# A nanobody against an ArsR family regulator

The target is an ArsR family transcriptional regulator from Halobacteria.

Target sequence: MSGDSDDAELLALLEDDYAREILTATSAQPMSAERLSQHCDASDSTIYRRVDRLKDHDLIDEQTQFDPDGHHYSVYVSCLESVTVTFEDGEYRIELERRRPAEEDPADRFTRMWQDL

Starting nanobody, numbered sequentially rather than by an antibody scheme: QVQLQESGGGLVQPGGSLRLSCAASGFTIRTAIMYWVRQAPGEGREWVSVILPYEGETYYADSVKGRFTIARDNVKNTLYLLMDSLKSDDTAVYYCAAIEFGIKLGGKSSHWGQGTQVTVSS

The two are predicted to dock like this:
Amino acid sequence: MSGDSDDAELLALLEDDYAREILTATSAQPMSAERLSQHCDASDSTIYRRVDRLKDHDLIDEQTQFDPDGHHYSVYVSCLESVTVTFEDGEYRIELERRRPAEEDPADRFTRMWQDL
Amino acid sequence: QVQLQESGGGLVQPGGSLRLSCAASGFTIRTAIMYWVRQAPGEGREWVSVILPYEGETYYADSVKGRFTIARDNVKNTLYLLMDSLKSDDTAVYYCAAIEFGIKLGGKSSHWGQGTQVTVSS
Repeated sequence: MSGDSDDAELLALLEDDYAREILTATSAQPMSAERLSQHCDASDSTIYRRVDRLKDHDLIDEQTQFDPDGHHYSVYVSCLESVTVTFEDGEYRIELERRRPAEEDPADRFTRMWQDL
Repeated sequence: QVQLQESGGGLVQPGGSLRLSCAASGFTIRTAIMYWVRQAPGEGREWVSVILPYEGETYYADSVKGRFTIARDNVKNTLYLLMDSLKSDDTAVYYCAAIEFGIKLGGKSSHWGQGTQVTVSS
């Protein structure tokens, strides 16, 4: 019951163009809302609205960074590894695989991304 | 129209140096993941260096660490690979490659140059 409603919300989020742009961009490196606004050519409010929805579904992680002056700001990192949709007995199911963004050695990440080239 | 054009390859003696260039047009390299990739005769392609968008953090494969340097000129929209202490094992075609992430509609796009030959002969 609740899984079907959550699945519908999840599909609607993944259909959203900005949500996909944010997920894809933040899979490459941590990005601030300012960088995402520049990268996606979208307003700050547009970025924050999508980031909030992505956070609600545990698809993006927020991390604190410090600038050279010691002021802190947030960066975002995609937690999405894969989405699998299956169809059984007239019912679809959506399964997400999430990945911890801070645990992977960068060289291993670039080797993995290379396989997608 | 996206294009990546490599240059600077050639014949060099072991211990020598070369600088490869990759002029990009049709997209901004500052916002892409930029790779140098090489392919030796009879082998698959392997990445040797990466520079990340914006702040430009750099990474190197173990086989070239300390000998190769990746650099990016955002004004000229040109990527470089400075190769020092060259060995015969570095003989390969060197390609410039780019991955654009988070482009319109959440797309991902990859671009490849034509390659430039580097030959290290004893």

All structures, and the effect of every edit on binding, are computed predictions rather than measurements.

## The CDR loops along the target's helices

Trial 1. In the binder's CDR2, Tyr54 lies against target Arg35 and hydrogen-bonds to target His39. Is the Y54D variant predicted to be a stronger binder?

Result: No, it is predicted to be weaker, so the starting nanobody remains the working design. No reliable pose emerges. Aspartate could in principle pair with arginine, but probably cannot replace the ring's reach and surface.

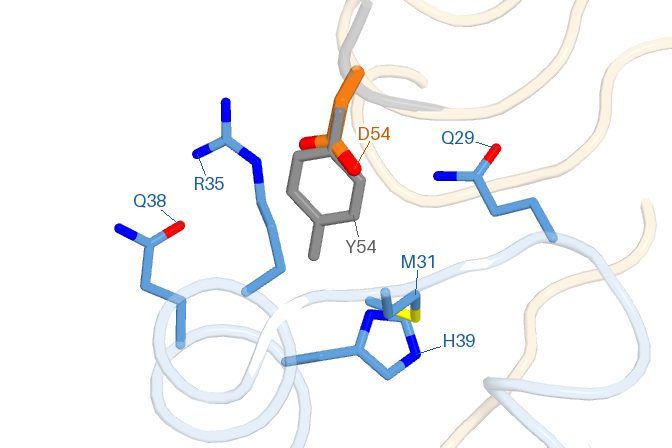
Y54D laid onto the earlier pose, with the old side chain gray, the new one orange, and target Gln29, Met31, Arg35, Gln38 and His39 blue. In every panel, a dashed line is a polar contact in that particular model; the text follows the consensus of the predictions, so the two can differ.

Trial 2. Binder Gly102, in CDR3, grazes target Glu21, Thr24, Ala25 and His39. Does the G102Y variant gain or lose predicted affinity?

Result: It loses predicted affinity, and its placement is uncertain. The loop may need glycine's small size or backbone freedom to lie along this helix.

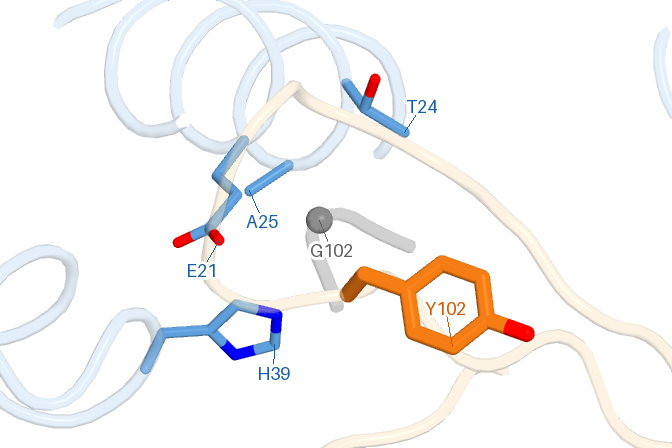
G102Y laid onto the earlier pose, beside target Glu21, Thr24, Ala25 and His39.

Trial 3. Y54E puts glutamate in place of the binder ring that meets target Arg35 and His39. How does this affect the modelled bound state?

Result: The modelled bound state is destabilised, with no dependable pose. Glutamate reaches further than aspartate, yet a charge opposite to arginine's still seems a poor substitute for the ring.

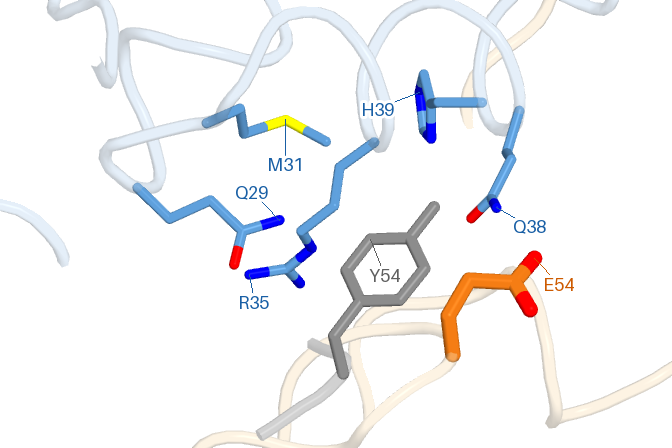
Y54E with target Met31, Arg35, Gln38 and His39.

Trial 4. The binder's Tyr35, in CDR1, hydrogen-bonds to the backbone of target Phe110 and rests on target Leu117. Is Y35E expected to bind more strongly?

Result: No, weaker binding is expected, and the complex cannot be modelled with confidence. A carboxylate probably pays a high price for shedding water among these nonpolar residues.

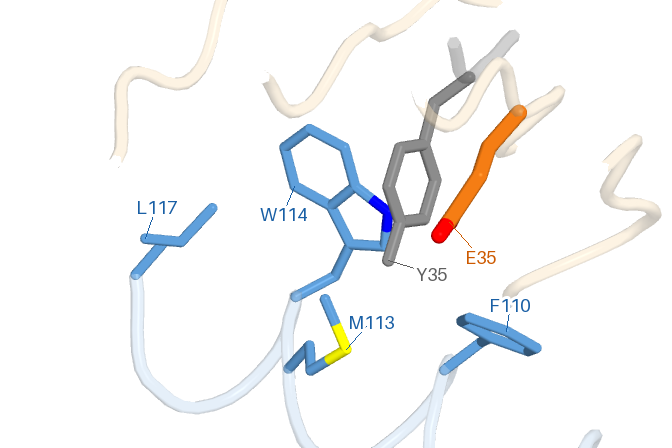
Y35E with target Phe110, Met113, Trp114 and Leu117.

Trial 5. Binder Leu52, in CDR2, sits against the ring of target Phe110. Does L52N raise or lower computed affinity?

Result: Computed affinity falls, and the pose is left in doubt. Asparagine is close to leucine in size, so its polar amide is the likely mismatch with the phenyl ring.

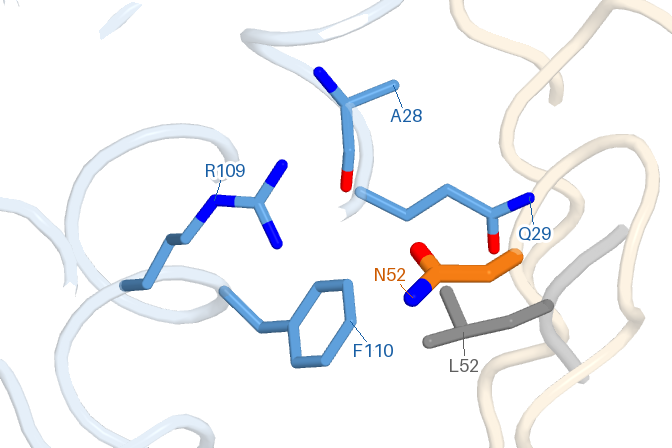
L52N with target Ala28, Gln29, Arg109 and Phe110.

## CDR2 at target Arg35, and the neighbouring loops

Trial 6. Y54W exchanges the binder tyrosine touching target Arg35 and His39 for tryptophan. What is the impact on the predicted bound state?

Result: Its predicted stability is essentially unaltered, and the working design keeps tyrosine. Trp54 contacts target Arg35, Gln38 and His39 and retains the hydrogen bond to His39. Binder Leu52 also reaches target Gln29, and binder Ala97 reaches target Leu117. Another aromatic ring with a hydrogen-bond donor apparently does the same job.

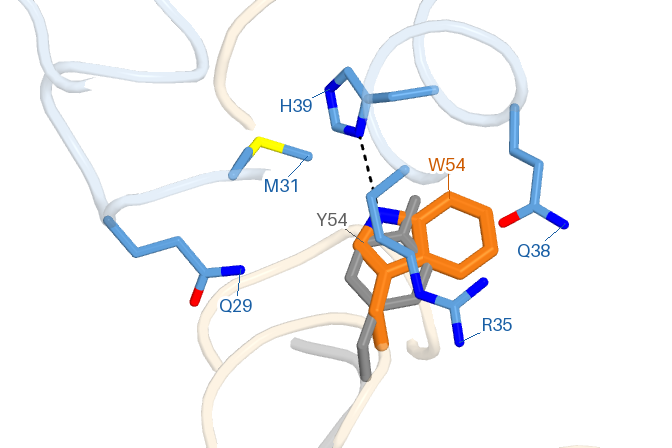
Y54W with target Met31, Arg35, Gln38 and His39.

Trial 7. Y35R replaces the binder tyrosine that meets target Phe110 and Leu117 with arginine. Is this variant predicted to be a stronger binder?

Result: No, it is predicted to be weaker and has no trustworthy pose. Both signs of charge have now fared poorly, suggesting that these hydrophobic surroundings disfavour charge itself.

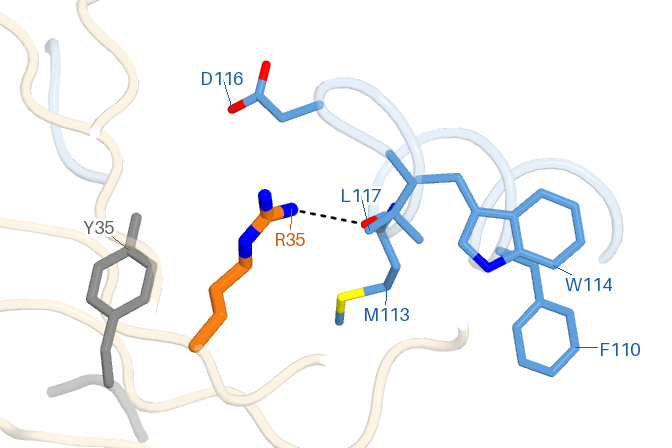
Y35R with target Phe110, Met113, Trp114, Asp116 and Leu117.

Trial 8. Y54V places valine where the binder's tyrosine spans target Arg35 and His39. Is predicted affinity gained or lost?

Result: Predicted affinity is lost, and no clear binding arrangement appears. Valine is short and lacks a side-chain donor, so hydrophobic character alone seems insufficient.

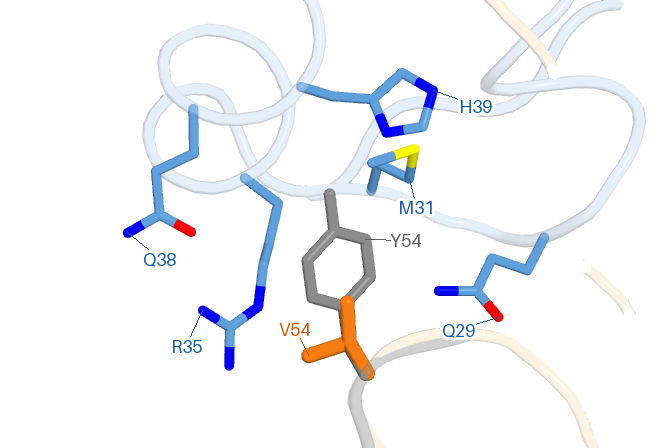
Y54V laid onto the earlier pose, near target Arg35, Gln38 and His39.

Trial 9. Binder Glu55, in CDR2, forms a salt bridge with target Arg35. How would you characterise the impact of E55W on the modelled bound state?

Result: Modelled stability is about the same, and the edit is not kept. The pose shifts, with Trp55 lying against target Met31, Arg35 and Gln38. Among other changes, binder Arg30 moves away from the like-charged target Arg35, while binder Val37 leaves target Trp114. New packing may offset the lost salt bridge.

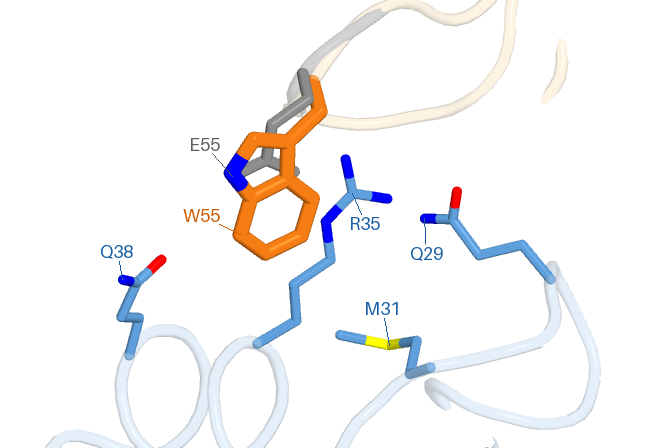
E55W, with the old binder laid onto the new pose, near target Gln29, Met31, Arg35 and Gln38.

Trial 10. Binder Ile103, in CDR3, makes only glancing contact with target Glu21. Is I103D expected to strengthen binding?

Result: No, binding is expected to weaken, and the variant cannot be placed reliably. A new negative charge near the target's glutamate may be repelled.

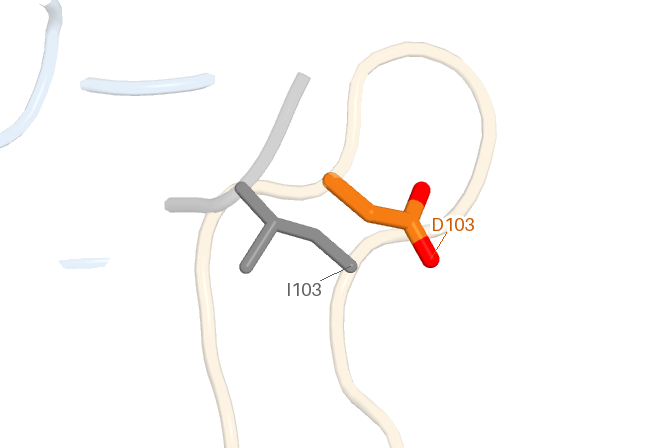
I103D, with no target residue close enough to be drawn.

Trial 11. Y54S substitutes serine for the binder tyrosine that leans on target Arg35 and hydrogen-bonds to target His39. Does computed affinity rise or fall?

Result: Computed affinity falls, with no convincing pose. Serine keeps a hydroxyl but probably holds it too near the backbone to do tyrosine's work.

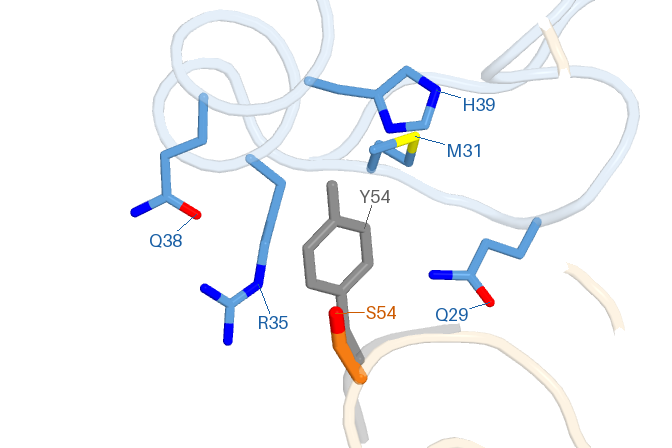
Y54S laid onto the earlier pose, near target Arg35, Gln38 and His39.

## CDR3 and CDR1 at the target's C-terminal end

Trial 12. Binder Lys108, in CDR3, forms a salt bridge with target Asp116. What does K108M do to the predicted bound state?

Result: The predicted bound state is greatly stabilised, and K108M enters the working design. Met108 nestles against target Thr24 and Met113. Binder Gly102 gains a backbone hydrogen bond to target Glu21, and binder Ile103 meets target Tyr18 and Glu21, although backbone hydrogen bonds to target Arg20 and His39 disappear. A nonpolar link between two target helices is plausibly worth more than the salt bridge.

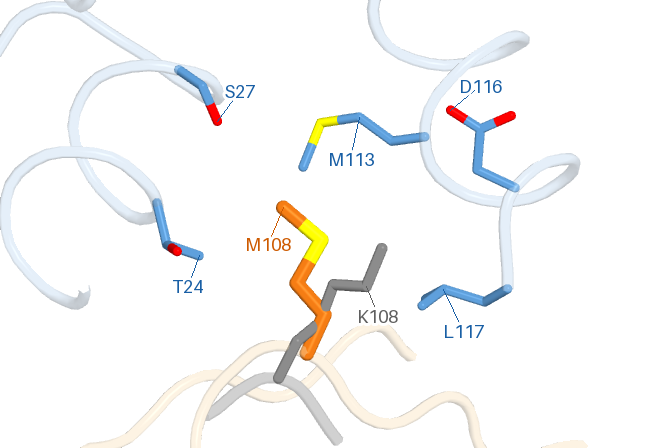
K108M with target Thr24, Ser27, Met113, Asp116 and Leu117.

Trial 13. In the new working design, binder Tyr35 touches target Phe110 and Trp114 and still hydrogen-bonds to the Phe110 backbone. Is Y35V predicted to bind more strongly?

Result: No, it is predicted to bind far more weakly, without a credible pose. Valine is nonpolar but probably too small to fill the ring's space.

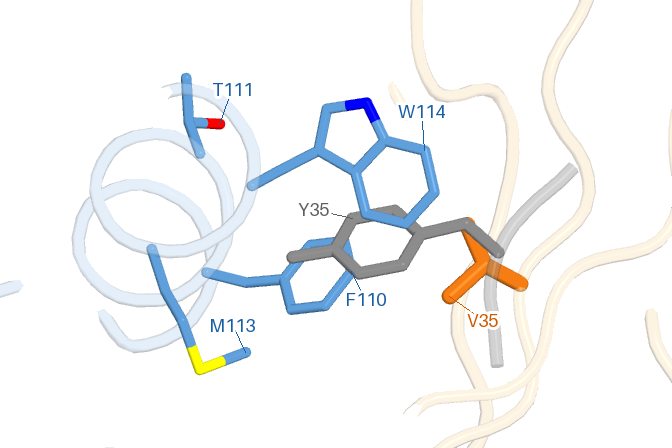
Y35V with target Phe110, Thr111, Met113 and Trp114.

## The loops facing target Gln29, His39 and Phe110

Trial 14. Binder Pro53, in CDR2, now only brushes target Gln29. Does the P53A variant gain or lose predicted affinity?

Result: It gains predicted affinity, and P53A joins K108M in the working design. Ala53 makes a backbone hydrogen bond to target Gln29, plausibly using the amide hydrogen that proline lacks. Binder Phe101 trades target Thr24 for Gln29 and Met31 and regains its backbone hydrogen bond to target His39, while binder Gly102 loses its bond to target Glu21.

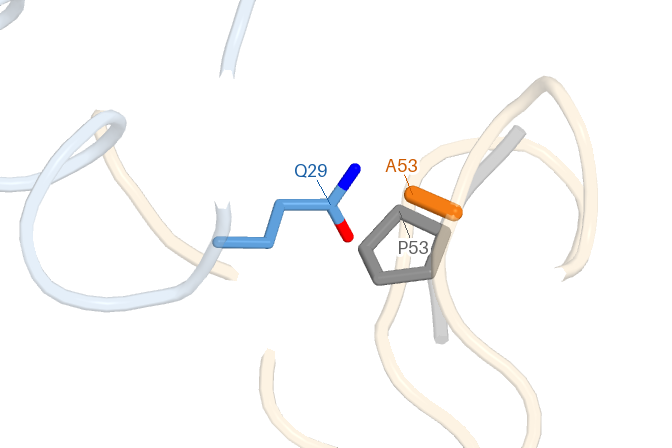
P53A with target Gln29.

Trial 15. Binder Gly102 still lies just within reach of target Glu21, Thr24, Ala25 and His39. How does G102R affect the modelled bound state?

Result: The modelled bound state is destabilised, so glycine stays. Arg102 finds no consistent partner despite the nearby glutamate. Some contacts appear elsewhere, but binder Phe101 loses its packing with target Gln29 and Met31 and its hydrogen bond to His39. As with tyrosine, bulk here may disturb the loop.

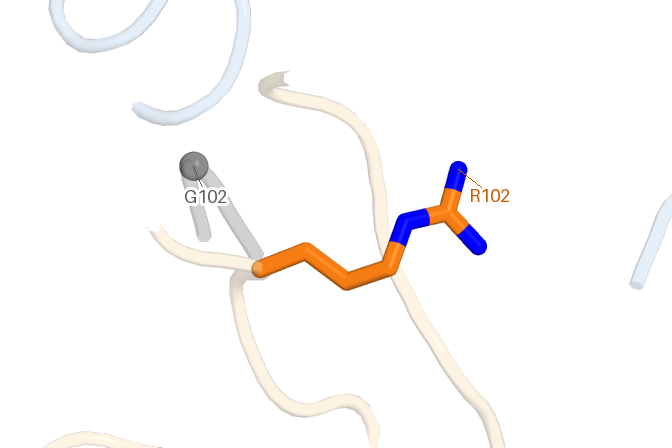
G102R, with the old binder laid onto the new pose and no target residue close enough to be drawn.

Trial 16. Y35F removes the hydroxyl from binder Tyr35, which contacts target Phe110 and Trp114 and hydrogen-bonds to the Phe110 backbone. Is stronger binding predicted?

Result: No, the variant is predicted to bind about as well, and the edit is not adopted. Phe35 still rests on target Phe110, though the hydrogen bond and some nearby packing are gone. The ring therefore seems to matter more than its hydroxyl.

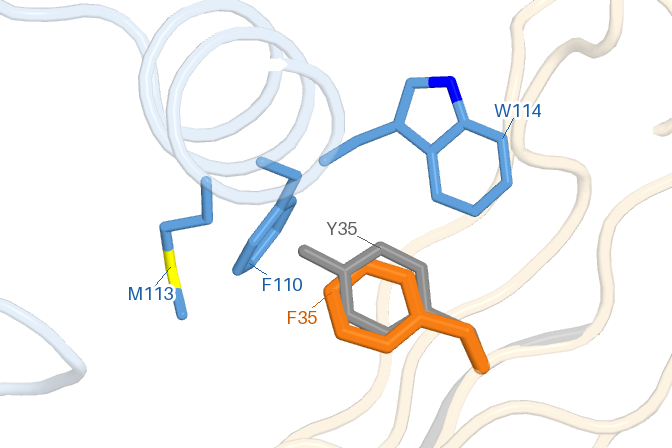
Y35F with target Phe110, Met113 and Trp114.

Trial 17. Binder Tyr54 now lies against target Met31, Arg35 and His39, hydrogen-bonding to the histidine. Does Y54M raise or lower computed affinity?

Result: Computed affinity drops sharply, and tyrosine stays. Met54 contacts only target Arg35. Binder Tyr59 also leaves target Pro106, and binder Phe101 leaves target Met31. A flexible chain apparently cannot stand in for a broad, hydrogen-bonding ring.

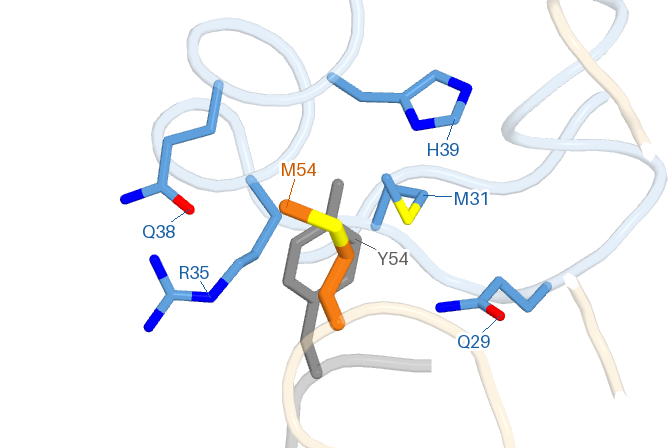
Y54M with target Met31, Arg35, Gln38 and His39.

## The whole interface

The best design overall is K108M/P53A, which has a confidently modelled interface and is predicted to bind far better than the starting nanobody.

Final sequence: QVQLQESGGGLVQPGGSLRLSCAASGFTIRTAIMYWVRQAPGEGREWVSVILAYEGETYYADSVKGRFTIARDNVKNTLYLLMDSLKSDDTAVYYCAAIEFGIKLGGMSSHWGQGTQVTVSS

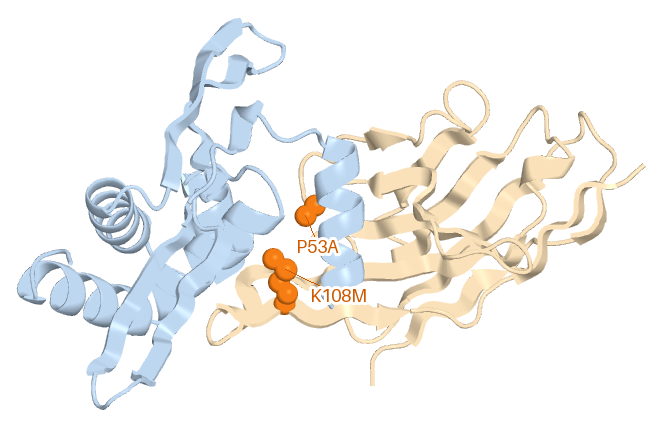
The final complex, with the target pale blue, the binder pale orange and the K108M/P53A side chains as orange spheres.

The predictions favour a binder that covers target Phe110, Met113, Trp114 and Leu117 with aromatic and nonpolar side chains. Binder position 35 does best with a ring, either tyrosine or phenylalanine, and position 52 prefers leucine to asparagine. Binder Trp47, Val50, Tyr59, Ile99 and Trp112 also line this patch, though they are untested. Methionine at binder position 108, the largest predicted gain, links the patch to target Thr24 and Ala28.

Around target Arg35 and His39, the predictions favour a hydrogen-bonding aromatic, tyrosine or tryptophan, at binder position 54. Beside it, position 53 prefers alanine to proline, and position 55 accepts glutamate or tryptophan.

On the binder, the predictions argue against charge or valine at 35, non-aromatic residues at 54, bulk in place of Gly102, and aspartate at 103. An opposite charge nearby on the target is not reason enough to give up a side chain that fits.